# Designing a minibinder for the bacterial DNA mismatch endonuclease Vsr

Target sequence: MADNWTPEKRSEVMGRVRSRGNKSTEVAMARLLRQFGLAGWRRHLDLPGRPDFAYRREKIAIFVDGCFWHGCPKCYRRPKSNQKFWDRKVLQNQARDRRVNRLLRAKGWKVVRVWEHQLEARERVAKRLQRHLDEARARTNRGQSR

Starting binder: GEEEQEKINKKVAKAIYELAKKLLKKYEKKLKENPGDKDLKLIILVAQLIIYEVEKGKPIEIILEVFDELHELFYHVGQKESQKEVKDEIHNLP

Structure prediction before any mutation:
Amino acid sequence: MADNWTPEKRSEVMGRVRSRGNKSTEVAMARLLRQFGLAGWRRHLDLPGRPDFAYRREKIAIFVDGCFWHGCPKCYRRPKSNQKFWDRKVLQNQARDRRVNRLLRAKGWKVVRVWEHQLEARERVAKRLQRHLDEARARTNRGQSR
Amino acid sequence: GEEEQEKINKKVAKAIYELAKKLLKKYEKKLKENPGDKDLKLIILVAQLIIYEVEKGKPIEIILEVFDELHELFYHVGQKESQKEVKDEIHNLP
């Protein structure tokens, strides 16, 4: 029934899905950042791991991790998802995440990772991000005041 | 081991396959009711791709990539019930 699939047709169909808009996690995070007045973020900075959002002045990099591919222990029902679902690709993603964190921190960046499911608690995430922003801005103000 | 991981992969692929077949039937019926609906057509194409990849024995990571995109497609087109079915299937994998 579906014997006509080529790599080119697969890529075209996947591209049509992706062109429908930004990933659901990115949309949710952007809405959160706007709702709570956490201005100053940019997308597409050329940084290790290509953070979903970044504050260039404050040097804060934000990743919104999908619970599926990054192996969120809370969102998987633990007996089934911890043991039977973990495969090489998920473990490789987690190792890559740790390496990306180290690279960013070596460049002086603060790395904030937020699980997809945590976006349901928007106020808690916003308070966490505001704290990081306030701390970074306070250091800049002390160093530049006067 | 490799044998235990391969058994898990086969169970995962089978579960995804059965859900993709269920969704294909559901959305083919919906398309008959709205023959020009581009979103329904795209849902059907993605379900067909998943079925094809499982039948060809593609590596599980290839199949899961398309399955994750199906979840995102349902999000974008507002099919909340089907979106939840895909997400729940991932959470209930053996």

All structures and binding outcomes here are computed predictions that would need confirming by experiment.

## 1. Leu93 and Pro94

Problem: What do alanine in place of Leu93 and valine in place of Pro94 do at the binder's tail?

Solution: The candidate ranks about the same, so the starting design remains the parent. Both original residues only graze the target. Val94 now rests against target Phe68, while binder His76 loses its hydrogen bond to the backbone of target Asn22.

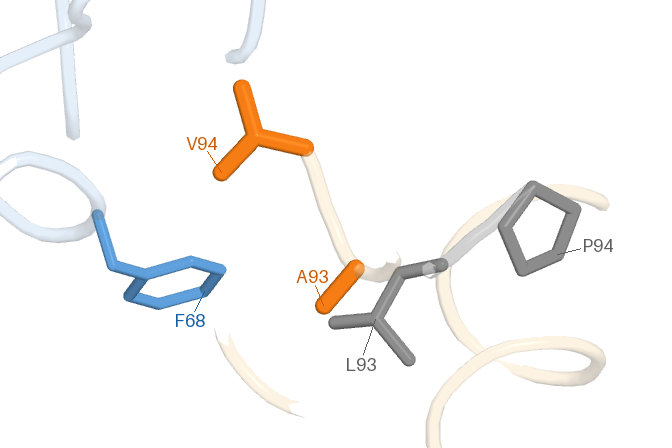
Alanine and valine in place of Leu93 and Pro94 near target Phe68, with old side chains gray, new ones orange and target residues blue. Throughout, dashed lines are the polar contacts of just the one model drawn; a bond that most other predictions lack is treated as absent in the text.

## 2. Ile44 and Glu72

Problem: How does the binder fare with valine in place of Ile44 and methionine in place of Glu72?

Solution: It ranks better and becomes the parent. In helix 3, Glu72 hydrogen-bonds to target Ser24, whereas Met72, in a shifted pose, meets target Phe68 and Trp69, aromatic partners suited to its nonpolar chain. Position 44, in helix 2, makes no lasting contact either way. This candidate alone cannot separate the mutations.

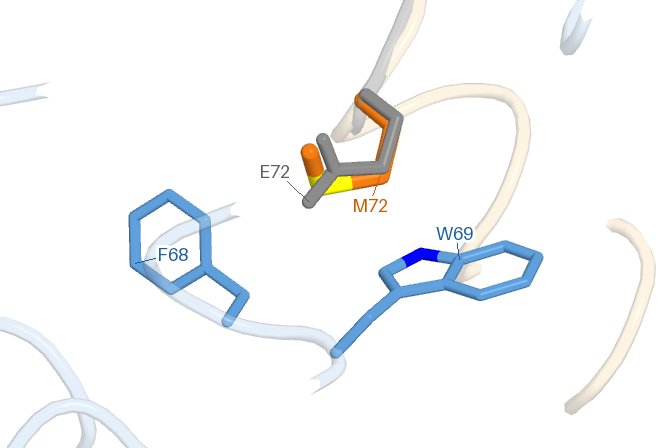
Methionine in place of Glu72, beside target Phe68 and Trp69.

## 3. Leu73

Problem: What follows from threonine in place of Leu73, in helix 3?

Solution: The candidate ranks worse and is dropped. Leucine sits against target Val17, which the shorter, more polar threonine scarcely reaches, and the pose shifts. Lost hydrophobic packing is the likely cost.

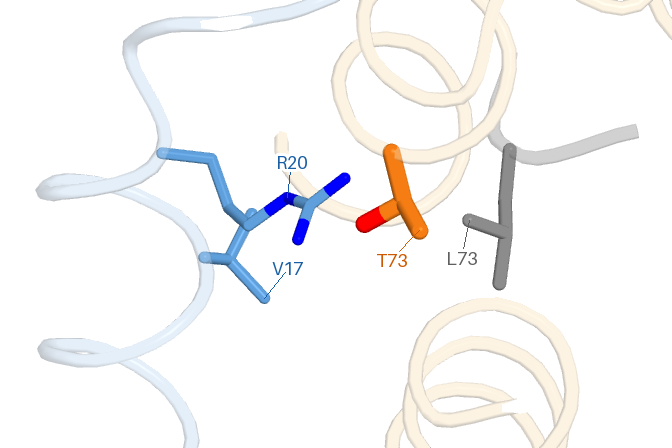
Threonine in place of Leu73, with target Val17 and Arg20.

## 4. Met72

Problem: What happens with glutamate in place of Met72, restoring the original residue?

Solution: The reversal ranks worse, so Met72 stays. Glutamate returns to target Ser24, giving up Phe68 and Trp69 as the pose shifts. Because binder Val44 is unchanged, this isolates the benefit of methionine, probably its packing against the rings.

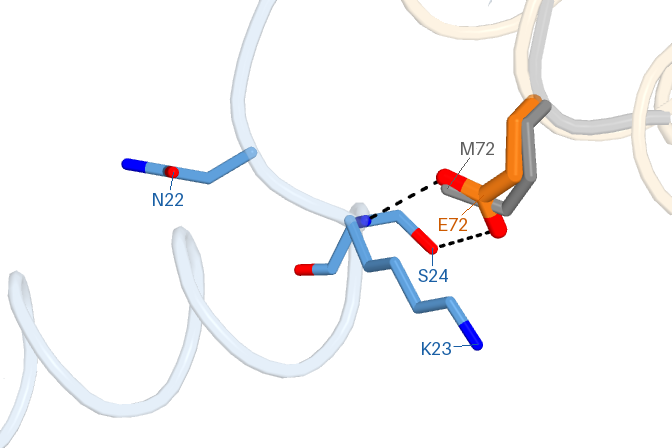
Glutamate in place of Met72, with target Asn22, Lys23 and Ser24.

## 5. Gln48 and Val66

Problem: What comes of methionine in place of Gln48, in helix 2, and glutamine in place of Val66, in helix 3?

Solution: The pair ranks far worse and is discarded. The binder docks differently: position 66 leaves target Met14 for Val17 and Arg20, and position 48 moves from the edge of target Trp5 to Phe68 and Pro79. A polar amide may suit Met14 poorly, but either mutation could be responsible.

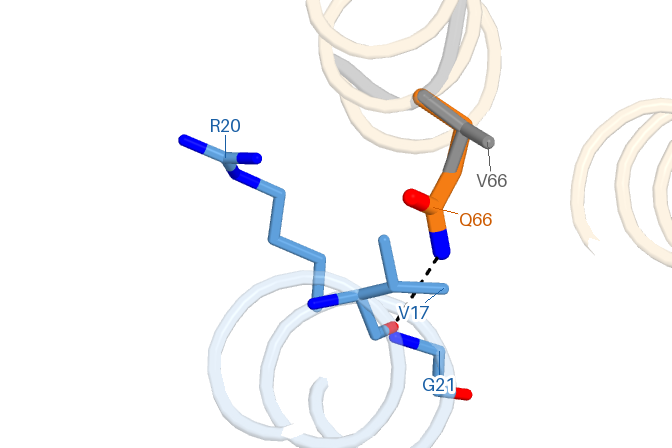
Glutamine in place of Val66, with target Val17, Arg20 and Gly21.

## 6. Ile90

Problem: How does lysine in place of Ile90, in helix 4, compare?

Solution: It ranks far worse, and the parent stands. Isoleucine nestles against target Pro79 and Trp86, whereas lysine finds no stable partner and the pose shifts. This nonpolar patch seems a poor home for a charge.

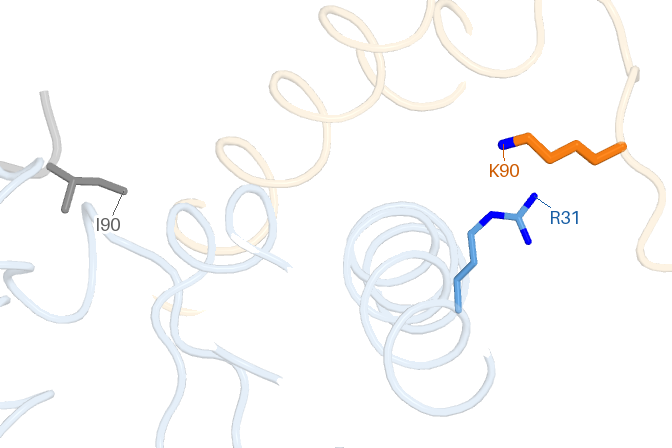
Lysine in place of Ile90, with target Arg31.

## 7. His91

Problem: One residue along, what does asparagine in place of His91 do?

Solution: The ranking hardly moves, so His91 stays. Histidine lies against target Arg77 and hydrogen-bonds to its backbone, while asparagine only brushes Arg77, Pro79 and Lys80. That bond appears dispensable.

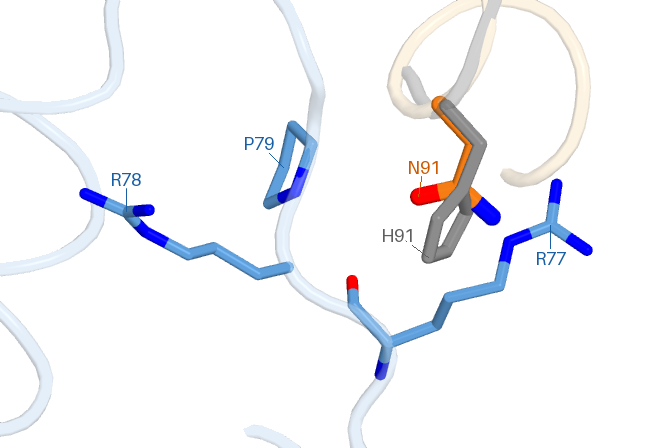
Asparagine in place of His91, with target Arg77, Arg78 and Pro79.

## 8. Gln5

Problem: What is the effect of glutamate in place of Gln5, in helix 1?

Solution: The candidate ranks level with the parent and is not kept. Glutamine merely skims target Asn82 and glutamate holds no contact, suggesting a peripheral position. A new backbone hydrogen bond between binder His91 and target Lys80 brings no evident gain.

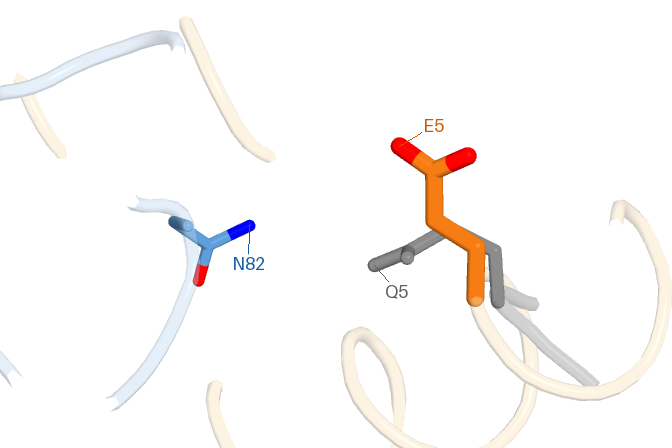
Glutamate in place of Gln5, with target Asn82.

## 9. Ile62

Problem: How does proline in place of Ile62, early in helix 3, fare?

Solution: It ranks better and is carried forward. Both residues hydrogen-bond through their backbone to target Arg10, so the contacts do not explain the gain. Proline often fits a helix's first turn and may steady this one.

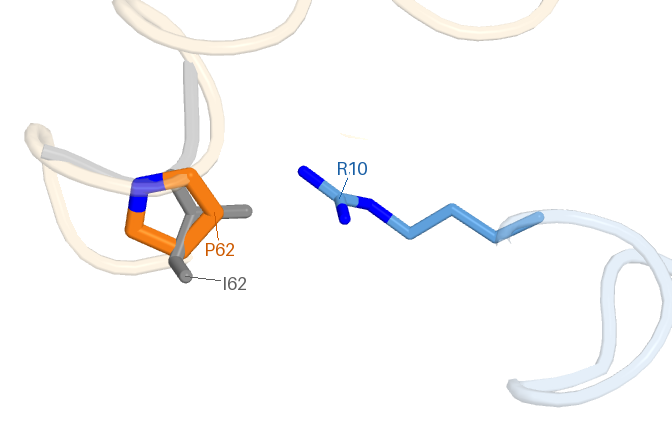
Proline in place of Ile62, beside target Arg10.

## 10. Asp68

Problem: What about proline in place of Asp68, further along that helix?

Solution: This candidate ranks far worse and is dropped. Aspartate hydrogen-bonds to target Trp69 and forms a salt bridge with target Lys89. Proline touches the target's Phe68, Trp69 and Trp86 but supplies neither polar link. In mid-helix, its lack of an amide hydrogen probably also disturbs the backbone.

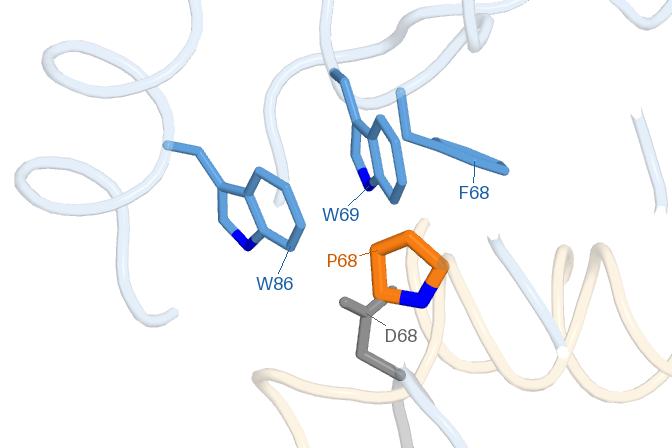
Proline in place of Asp68, with target Phe68, Trp69 and Trp86.

## 11. Gln48

Problem: What does lysine in place of Gln48 do?

Solution: The ranking is essentially unchanged, and the parent stays. Glutamine grazes target Trp5, and lysine adds only a glancing contact with target Asp3, without forming a salt bridge.

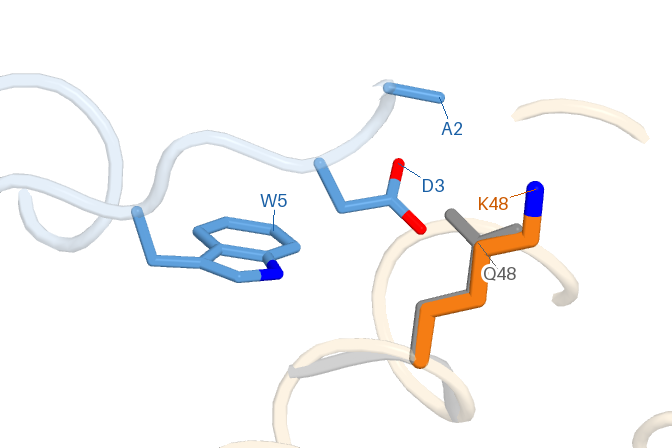
Lysine in place of Gln48, with target Ala2, Asp3 and Trp5.

## 12. Leu42

Problem: How does the binder respond to glutamine in place of Leu42, in helix 2?

Solution: It ranks far worse, so Leu42 remains. Leucine presses against target Arg16 and Val17. The candidate cannot be placed reliably, leaving its contacts unknown, but a polar amide plausibly removes a hydrophobic anchor.

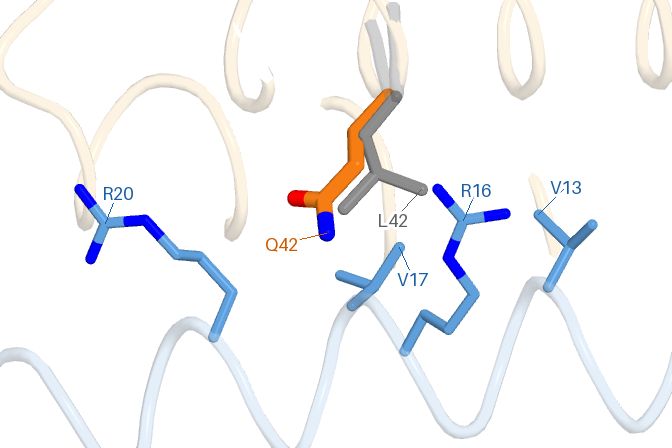
Glutamine in place of Leu42, overlaid on the parent's pose by target Val13, Arg16, Val17 and Arg20.

## 13. Asn9 and Leu64

Problem: What results from isoleucine in place of Asn9, in helix 1, and phenylalanine in place of Leu64, in helix 3?

Solution: Together they rank far worse, and neither is kept. Position 9 loses its hydrogen bond to target Asn82. The bulkier Phe64 keeps target Trp86 but trades Asn82 and Phe85 for Phe68 and Trp69, while binder Asp68 loses its bridge to target Lys89. The blame cannot be divided between the mutations.

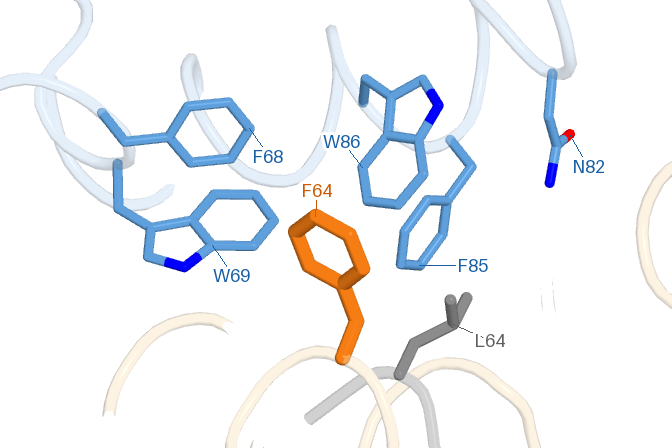
Phenylalanine in place of Leu64, with target Phe68, Trp69, Asn82, Phe85 and Trp86.

## 14. Leu49 and Tyr75

Problem: How do tyrosine in place of Leu49, in helix 2, and phenylalanine in place of Tyr75, in helix 3, compare?

Solution: The candidate ranks far worse and is set aside. In the parent, Leu49 meets target Trp5 and Arg10, and Tyr75 meets target Phe68 and Glu116. No trustworthy pose emerges for the candidate, so crowding at 49 and the missing hydroxyl at 75 are only possible explanations.

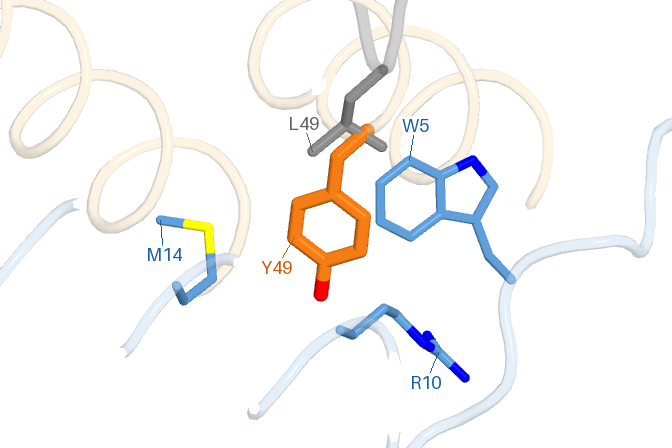
Tyrosine in place of Leu49, with target Trp5, Arg10 and Met14.

## 15. Val66

Problem: What happens with methionine in place of Val66?

Solution: It ranks about even, and Val66 stays. Methionine preserves the packing against target Met14 and also reaches Arg10, while binder Glu65 switches its salt bridge from target Arg10 to Lys89. A longer nonpolar chain seems tolerated.

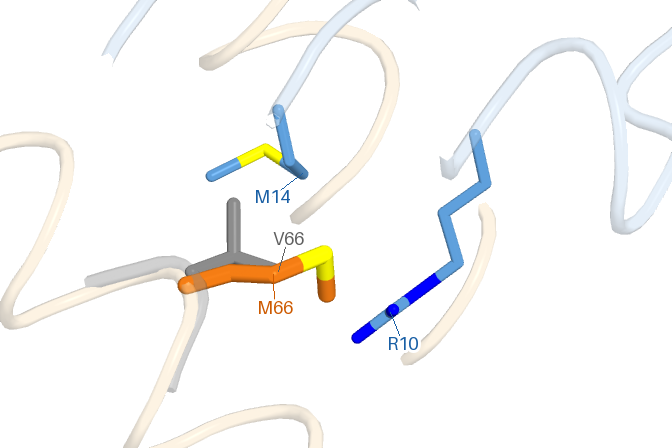
Methionine in place of Val66, beside target Arg10 and Met14.

## 16. His76

Problem: What does arginine in place of His76, late in helix 3, do?

Solution: The candidate ranks far better and becomes the parent. Histidine touches target Gly21 and Ser24 and hydrogen-bonds to Glu116. Arginine instead bonds to the target backbone at Val17, Arg18 and Arg20 and lies against Asn22, while its own backbone pairs with that of target Lys23 and Ser24. Its reach and multiple hydrogen-bond donors likely suit the carbonyls around this loop. Binder Tyr75 also gains a hydrogen bond to target Asn22.

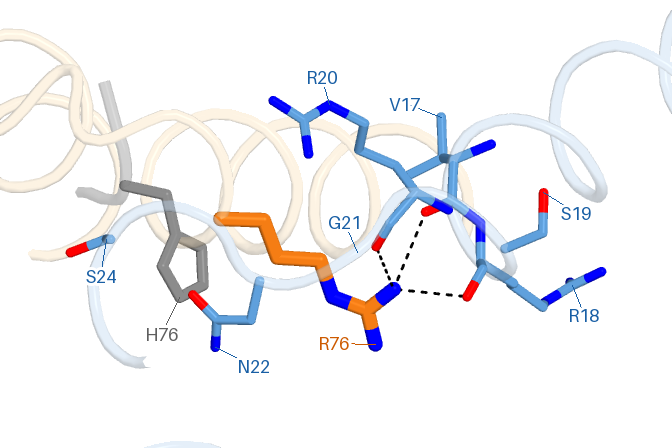
Arginine in place of His76, with target Val17 through Asn22 and Ser24.

## 17. Pro62

Problem: How does lysine in place of Pro62 fare?

Solution: The two rank alike, so Pro62 stays. Lysine retains the backbone hydrogen bond to target Arg10 but brings a like charge close to it. The tie suggests that proline's rigidity cannot fully explain its advantage over isoleucine.

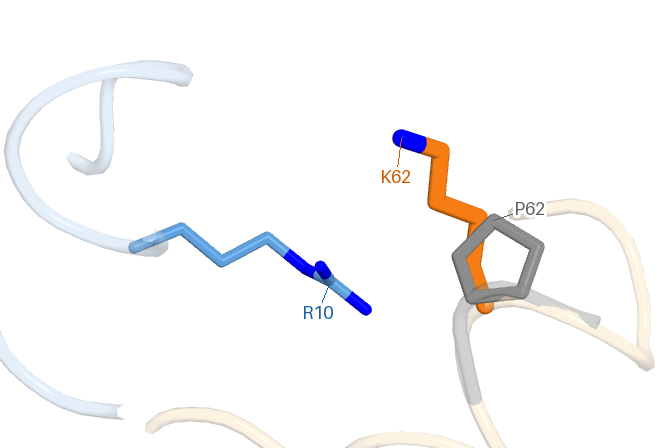
Lysine in place of Pro62, beside target Arg10.

## What Vsr wants from a binder

The best design is candidate 16, which carries Val44, Pro62, Met72 and Arg76. It ranks far better than the start, with a confidently predicted interface.

Final binder: GEEEQEKINKKVAKAIYELAKKLLKKYEKKLKENPGDKDLKLIVLVAQLIIYEVEKGKPIEPILEVFDELHMLFYRVGQKESQKEVKDEIHNLP

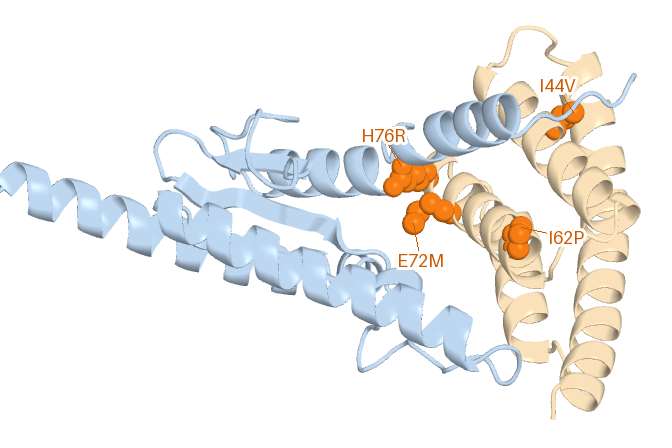
The final complex, with the target pale blue, the binder pale orange and side chains that differ from the start as orange spheres.

The predictions favor nonpolar side chains on two target surfaces. Binder Leu42, Leu45, Leu49, Val66 and Leu73 cover the target's stretch from Trp5 to Val17. Binder Leu64, Met72 and Ile90 meet the aromatic patch formed by target Phe68, Trp69, Phe85 and Trp86.

Among polar contacts, they favor arginine at 76 to engage the target backbone, and retaining Asp68 opposite target Trp69 and Lys89. Modelled salt bridges also join binder Asp39, Glu53, Glu61 and Glu69 to target Arg20, Arg10, Arg88 and Arg18, respectively, though no mutation tests them directly.

The predictions argue against glutamine at 42, threonine at 73, glutamate at 72, lysine at 90 and proline at 68. Aromatic rings at 49 or 64 and glutamine at 66 are also suspect, although each appears only alongside another mutation.